A nanobody against a thioesterase domain-containing protein

The target is a thioesterase domain-containing protein from a Syntrophomonadaceae bacterium, possibly a single domain of it.

Target sequence: MRDIPVLKTTSINLKHLGVGNVGIEMMVAKEFENSRGVLHGGLIATLADTAMGLSMLTLDFRGVTLELNINYLAPVQIGAKLTAQGQVLHAGTNTLIAEASVYNDEQVLVAKSRGTFFRSKR

Starting nanobody, numbered sequentially rather than by an antibody scheme: QVQLVESGGGLVQAGGSLRLSCAASGIDLSQSITAWYRQDPGKQRALVARILVTGQTKYDDSVKGRFTISRDNAKNTVHLQMNSLKPEDTAVYYCNALDLLGMGEYWGQGTQVTVSS

Co-folded model of the target and the binder:
């Protein structure tokens, strides 16, 4: 999976912050199009990982991704608005499990992800 | 360009109070985890107080009950109210912000607090 810094700096808005959960949104820009005219799957995975990472930061859990699984359920067209909902499922001393759901602007689930994170020392 | 600027440090007698301020530009502190750290002479920076994006606060045991961290989202500032100051609170105090969206961590230049006996 490619790290795409533009995803983090230009198009993401924070919609909701809770305890162990977040909602974020992103507009799909043309530069993220793959060769078939739809959003590059790596960008969807990055958005899901970001939502999970933010959800764990609301619990003061700062960590690195150990494992990320994602299922792509529908294509995403350029110009769509994506919403990602991140939620912590389990927070242990050194490991955290979270999930993310990514929806399009018609509220269709376009991806579902789960990740395992390891606590970084500060 | 992200910038954190501390102010409010100085010399104060033991038992006195100071209020530190950190003004941020280039990031939104309402979407950041912000903290105050201090560095004693010859030691590494140590956490003093942290405020989460949810408003939840955490304090080092040595300052609990004496120091209060707060954030003013309208002014994009974070503050540390330091009461009942002791000579061992003498240090350079640093503002720290972790921007959740950019995942960047930023530090101020520090402000000196000196507590005399």
């Amino acid at each position: 999976m490619r790290d795409i810094p533009v995803l983090k700096t230009t198009s993401i808005n924070l919609k909701h912050l809770g305890v162990g959960n977040v909602g974020i949104e992103m507009m799909v820009a043309k530069e993220f199009e793959n060769s078939r005219g739809v959003l590059h799957g790596g960008l969807i995975a990055t958005l899901a990982d970001t939502a999970m990472g933010l959800s764990m930061l609301t619990l003061d859990f700062r960590g690195v991704t150990l494992e990320l699984n994602i299922n792509y359920l529908a294509p995403v067209q350029i110009g769509a608005k994506l919403t990602a909902q991140g939620q912590v499922l389990h927070a242990g001393t050194n490991t955290l499990i979270a999930e993310a759901s990514v929806y399009n602007d018609e509220q269709v689930l376009v991806a579902k992800s789960r990740g395992t994170f390891f606590r970084s020392k500060r | 360009q992200v910038q954190l600027v501390e102010s409010g440090g100085g010399l104060v007698q033991a038992g006195g109070s100071l209020r530190l301020s950190c003004a941020a530009s280039g990031i939104d502190l309402s979407q950041s985890i912000t903290a105050w750290y201090r560095q004693d002479p010859g030691k590494q920076r140590a956490l003093v107080a942290r405020i989460l994006v949810t408003g939840q606060t955490k304090y080092d045991d040595s300052v609990k009950g004496r120091f209060t961290i707060s954030r003013d989202n309208a002014k994009n500032t974070v503050h540390l109210q330091m009461n009942s100051l002791k000579p061992e609170d003498t240090a350079v105090y640093y503002c720290n912000a972790l921007d959740l969206l950019g995942m960047g961590e930023y530090w101020g230049q520090g402000t000196q607090v000196t507590v005399s006996s």

Every structure and every verdict on binding here comes from computation, not from measurement.

The first mutant carries L98Y in the nanobody's CDR3, where the leucine rests against target R62. It outperforms the starting design in silico and becomes the running best. The tyrosine lies against target L57, so a broad aromatic ring may cover this helical leucine in a way the shorter side chain cannot.

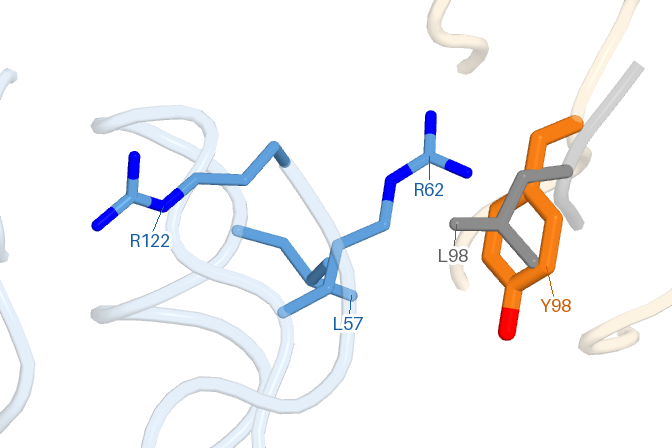
L98Y near target L57, R62 and R122, with the old side chain in gray, the new one in orange and target residues in blue. In every panel, a dashed line is a polar contact in that particular model; some don't hold up in repeat predictions, and the text doesn't count them.

Q31D, in CDR1, replaces a glutamine that leans on target L14. The mutation is predicted to be harmful and is dropped. The aspartate only grazes target L14 and L17, and a short, charged side chain is probably a poor neighbor for these leucines.

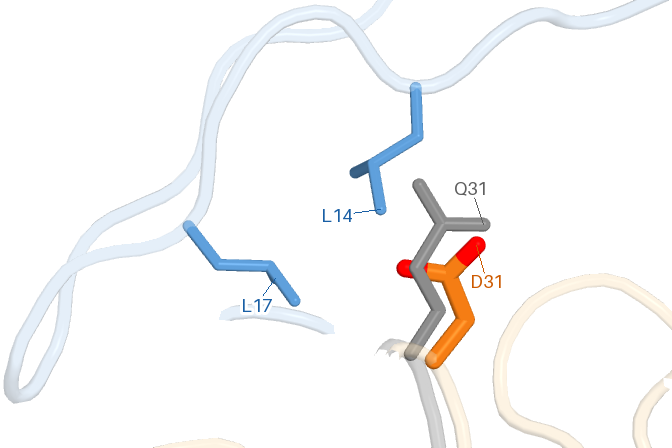
Q31D beside target L14 and L17.

Q31D/Y98F/G104V combines that CDR1 mutation with changes to Y98, which touches target L57, and G104, which has no lasting contact. This mutant underperforms the running best in silico. D31 meets target L14, F98 stays on L57, and V104 remains clear of the target. Since Q31D is unfavorable alone, it may account for the decline.

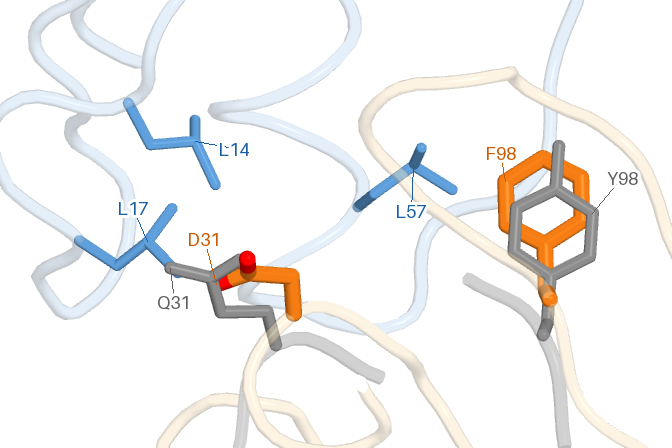
Y98F and Q31D with target L14, L17 and L57.

V53M/T54L/K58Y alters CDR2, where V53 contacts target L17 and T58, T54 contacts V19, and K58 forms a salt bridge with D60. The combination is predicted to be very harmful, and no reliable binding arrangement emerges. Tyrosine cannot supply the lysine's charge, and the larger residues at 53 and 54 may crowd the interface, but these effects cannot be separated.

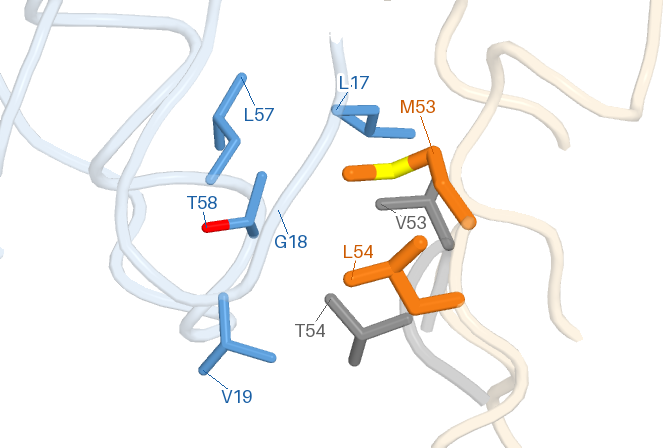
T54L and V53M with target L17, G18, V19, L57 and T58.

In R50K/T54V/L100I, the original CDR2 arginine pairs with target D60 while lying near the like charge of R62. The threonine touches target V19, and the CDR3 leucine touches target L54 and L57. The mutant outperforms the running best in silico and takes its place. K50 and I100 keep their predecessors' partners, while V54 extends across target L17, G18 and V19. Trading threonine's hydroxyl for a methyl group plausibly suits this nonpolar patch, although any of the mutations could contribute.

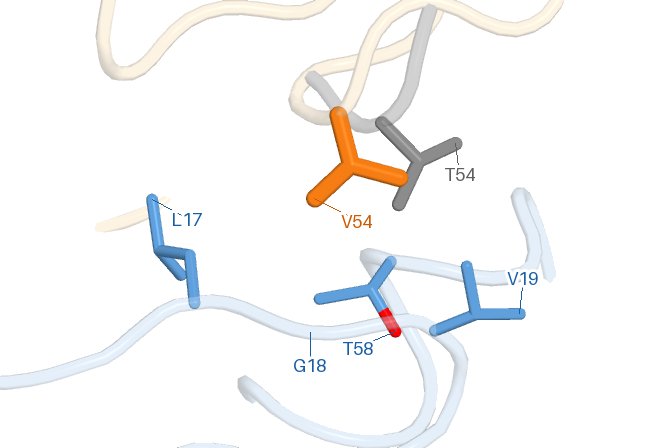
T54V with target L17, G18, V19 and T58.

V53R/K58R/G102L changes the valine on target L17, the lysine paired with target D60, and a CDR3 glycine with no stable partner. It underperforms badly in silico and cannot be placed on the target with confidence. Arginine preserves the charge at 58, but at 53 it brings a long, charged group to a hydrophobic contact, which is one possible cause.

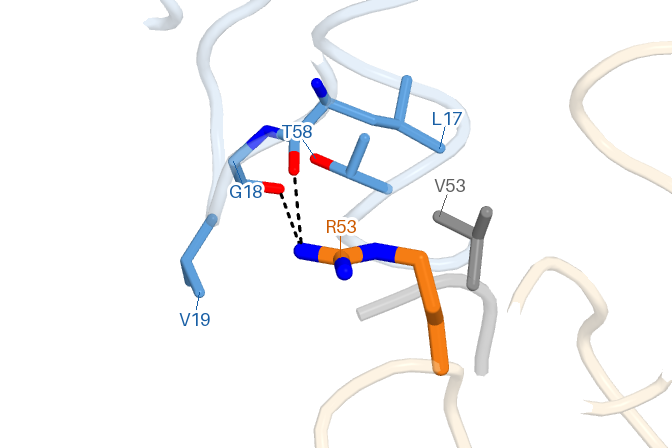
V53R with target L17, G18, V19 and T58.

L52Y/Y98Q/L101N affects CDR2's L52, which rests on target D60, along with CDR3's Y98, now touching target L57 and R62, and L101, touching target L14. Together the mutations are predicted to be severely harmful, leaving no dependable model of the complex. Polar amides may be poor substitutes for the ring and the leucine, and tyrosine may be too large at 52.

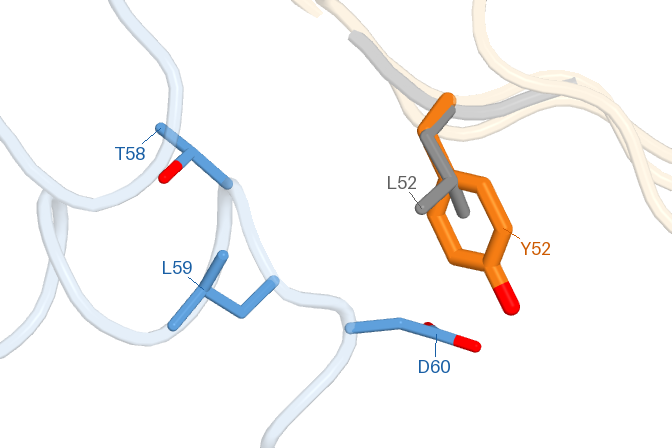
L52Y with target T58, L59 and D60, the mutant overlaid on the earlier design's pose.

V54I/Y98R/E105S enlarges the valine on target L17, G18 and V19, replaces the ring on target L57 and R62, and removes a CDR3 charge with no persistent contact. In silico, this mutant underperforms by a wide margin, and its position on the target is uncertain. An arginine at 98 could repel target R62, though the other mutations may share the blame.

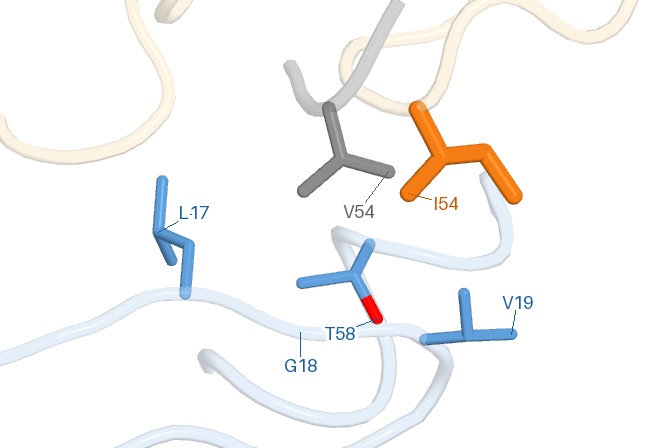
V54I with target L17, G18, V19 and T58.

Y98F/G102S/E105D takes the hydroxyl off that same ring and changes G102 and E105, neither of which steadily engages the target. The set is predicted to be helpful, and this mutant becomes the running best. F98 retains target L57 and R62, suggesting that the hydroxyl is dispensable, while S102 and D105 form no lasting contacts. The contacts do not explain the gain.

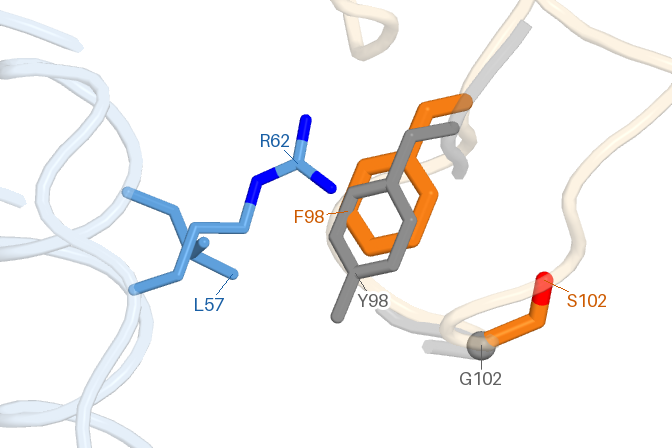
Y98F and G102S with target L57 and R62.

K50H/V53I/V54I replaces the lysine paired with target D60 and both CDR2 valines, which together cover target L17 through V19. It heavily underperforms the running best in silico, with no trustworthy bound arrangement. Histidine is mostly uncharged at neutral pH and would probably weaken the salt bridge, while the isoleucines add bulk side by side.

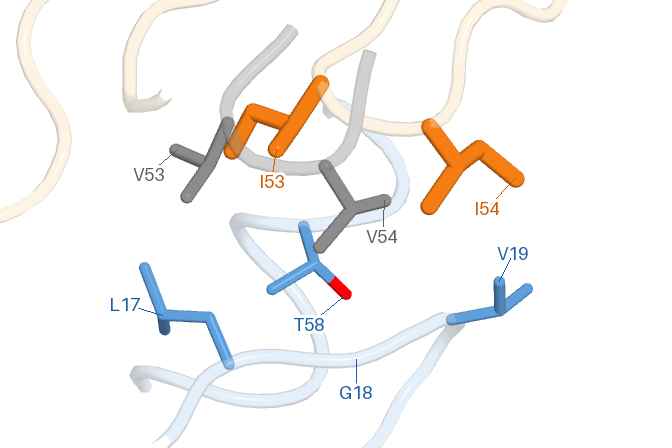
V54I and V53I with target L17, G18, V19 and T58.

V54I alone adds just one carbon to the side chain lying on target L17, G18 and V19. It is predicted to be harmful. The isoleucine keeps target V19 and reaches T58, but gives up L17 and G18. Valine apparently fits this stretch of strand and loop closely enough that extra bulk redirects the side chain.

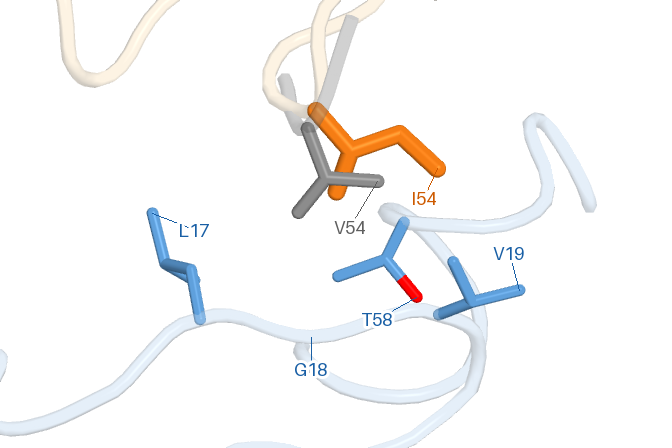
V54I with target L17, G18, V19 and T58.

F98I exchanges the ring on target L57 and R62 for a branched aliphatic group. The mutant underperforms in silico. I98 loses target L57 and only brushes R62, and new contacts from V54 to target T58 and from I100 to target L17 evidently do not compensate. Together with L98Y, this suggests that position 98 needs the reach and flat face of a ring, beyond hydrophobicity alone.

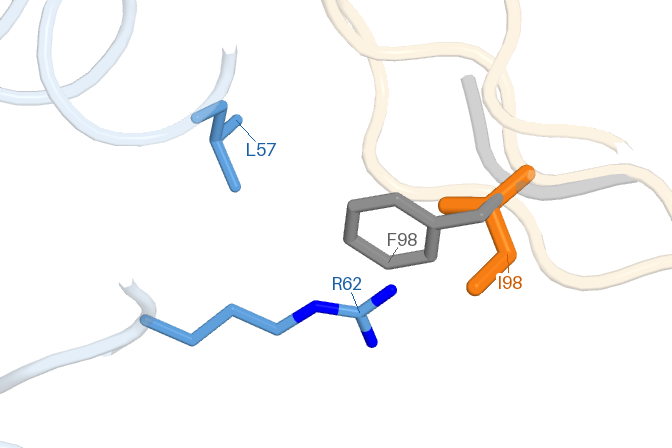
F98I with target L57 and R62.

L52I swaps the leucine against target D60 for its isomer. The predicted effect is strongly harmful. I52 still touches target D60, but nearby V54 loses target L17. Branching closer to the backbone may disturb how CDR2 sits, although the small change in contacts hardly explains so large a decline.

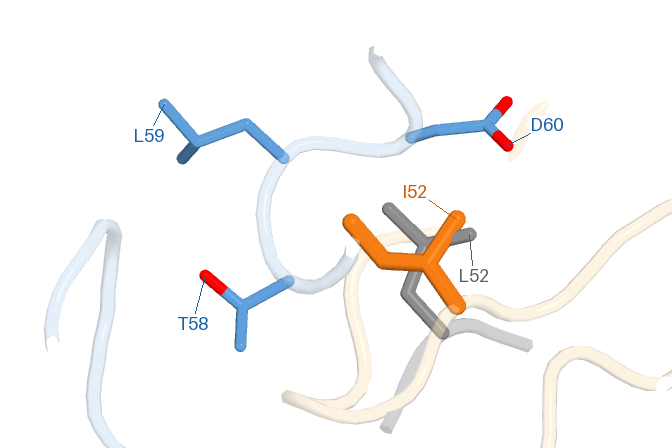
L52I with target T58, L59 and D60.

S30R lengthens a CDR1 residue that only skims target L17. It is predicted to be harmless but brings no clear gain, so the running best keeps serine. The arginine is just as marginal a contact, which suggests a tolerant position at the rim. A salt bridge appears between nanobody D105 and target R122, without evident benefit.

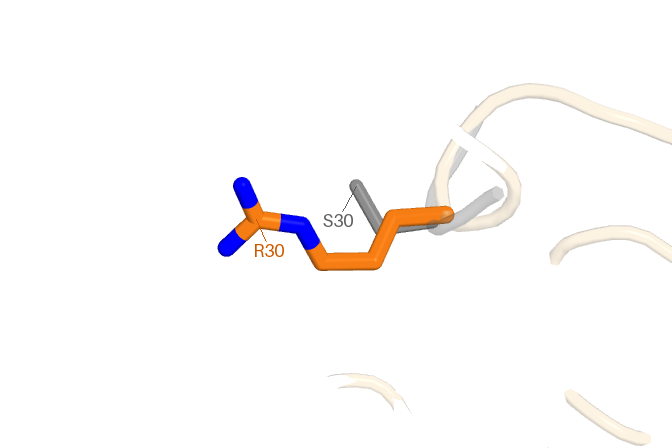
S30R, with no target residue close enough to be drawn.

Q31L/L52S/I100M replaces the residues that meet target L14, target D60, and target L54 and L57, respectively. This mutant greatly underperforms in silico, and the nanobody shifts on the target. L31 scarcely reaches target L14, S52 loses steady contact, and M100 adds target L17 to its partners. Nanobody I33 and K50 now press on target D60, while K58 loses its salt bridge there. Removing the leucine's bulk at 52 may allow this rearrangement, though the mutation is not tested alone.

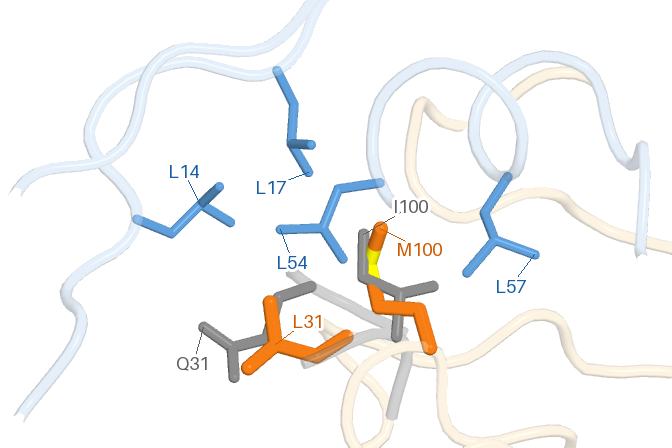
I100M and Q31L with target L14, L17, L54 and L57.

K50P/V54G/L101F changes the lysine paired with target D60, the valine on target L17 through V19, and a leucine that now contacts target L54. The mutations are predicted to be highly harmful, and no convincing complex is found. Proline removes the charge and constrains the backbone, while glycine removes the valine's packing surface. Either could suffice, so little can be concluded about F101.

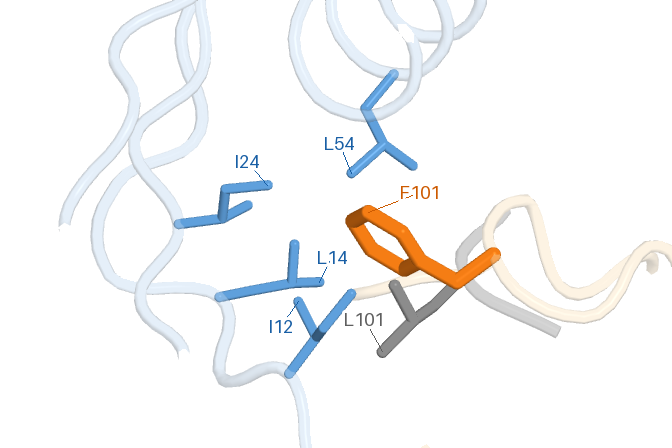
L101F with target I12, L14, I24 and L54, the mutant overlaid on the earlier design's pose.

V53F puts an aromatic ring in place of the valine on target L17. The mutant underperforms sharply in silico and has no well-defined placement on the target. Phenylalanine is hydrophobic too, so size or shape is the likelier problem. Limited room at 53 would also fit the results for the mutants carrying methionine, arginine or isoleucine there.

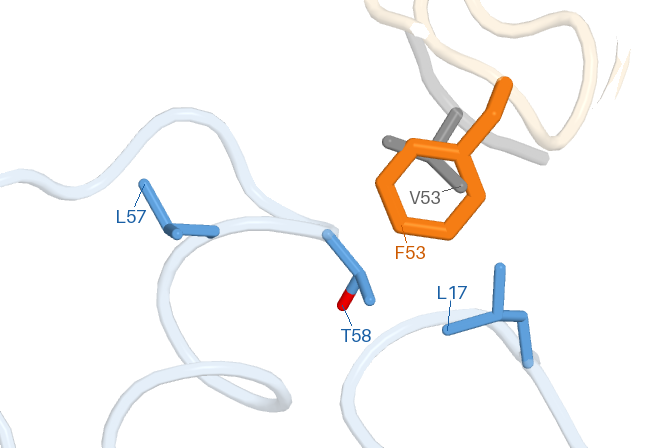
V53F with target L17, L57 and T58.

The best design overall is the running best established by Y98F/G102S/E105D, which differs from the start by R50K/T54V/L98F/L100I/G102S/E105D. It far outperforms the starting nanobody in silico, although its modelled interface is only moderately confident.

Final sequence: QVQLVESGGGLVQAGGSLRLSCAASGIDLSQSITAWYRQDPGKQRALVAKILVVGQTKYDDSVKGRFTISRDNAKNTVHLQMNSLKPEDTAVYYCNAFDILSMGDYWGQGTQVTVSS

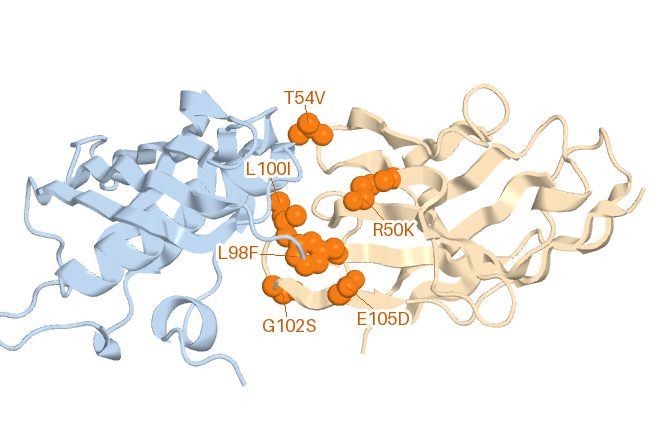
The final complex, with the target in pale blue, the nanobody in pale orange and side chains that differ from the start as orange spheres.

Against this target, the predictions favor closely fitted nonpolar side chains beside a charged anchor. In CDR2, valines at 53 and 54 cover target L17 through V19, and leucine at 52 rests on target D60. That aspartate also pairs with lysines at 50 and 58, whose positive charges seem worth keeping, though neither is tested alone. In CDR3, an aromatic ring at 98 spans target L57 and R62, with aliphatic residues at 100 and 101 against the helix bearing target L54 and L57. In CDR1, glutamine at 31 is preferred to aspartate beside target L14, while position 30 tolerates arginine. The predictions argue against extra bulk at 53 or 54, an aliphatic replacement for the ring at 98, and even the seemingly conservative exchange of leucine for isoleucine at 52.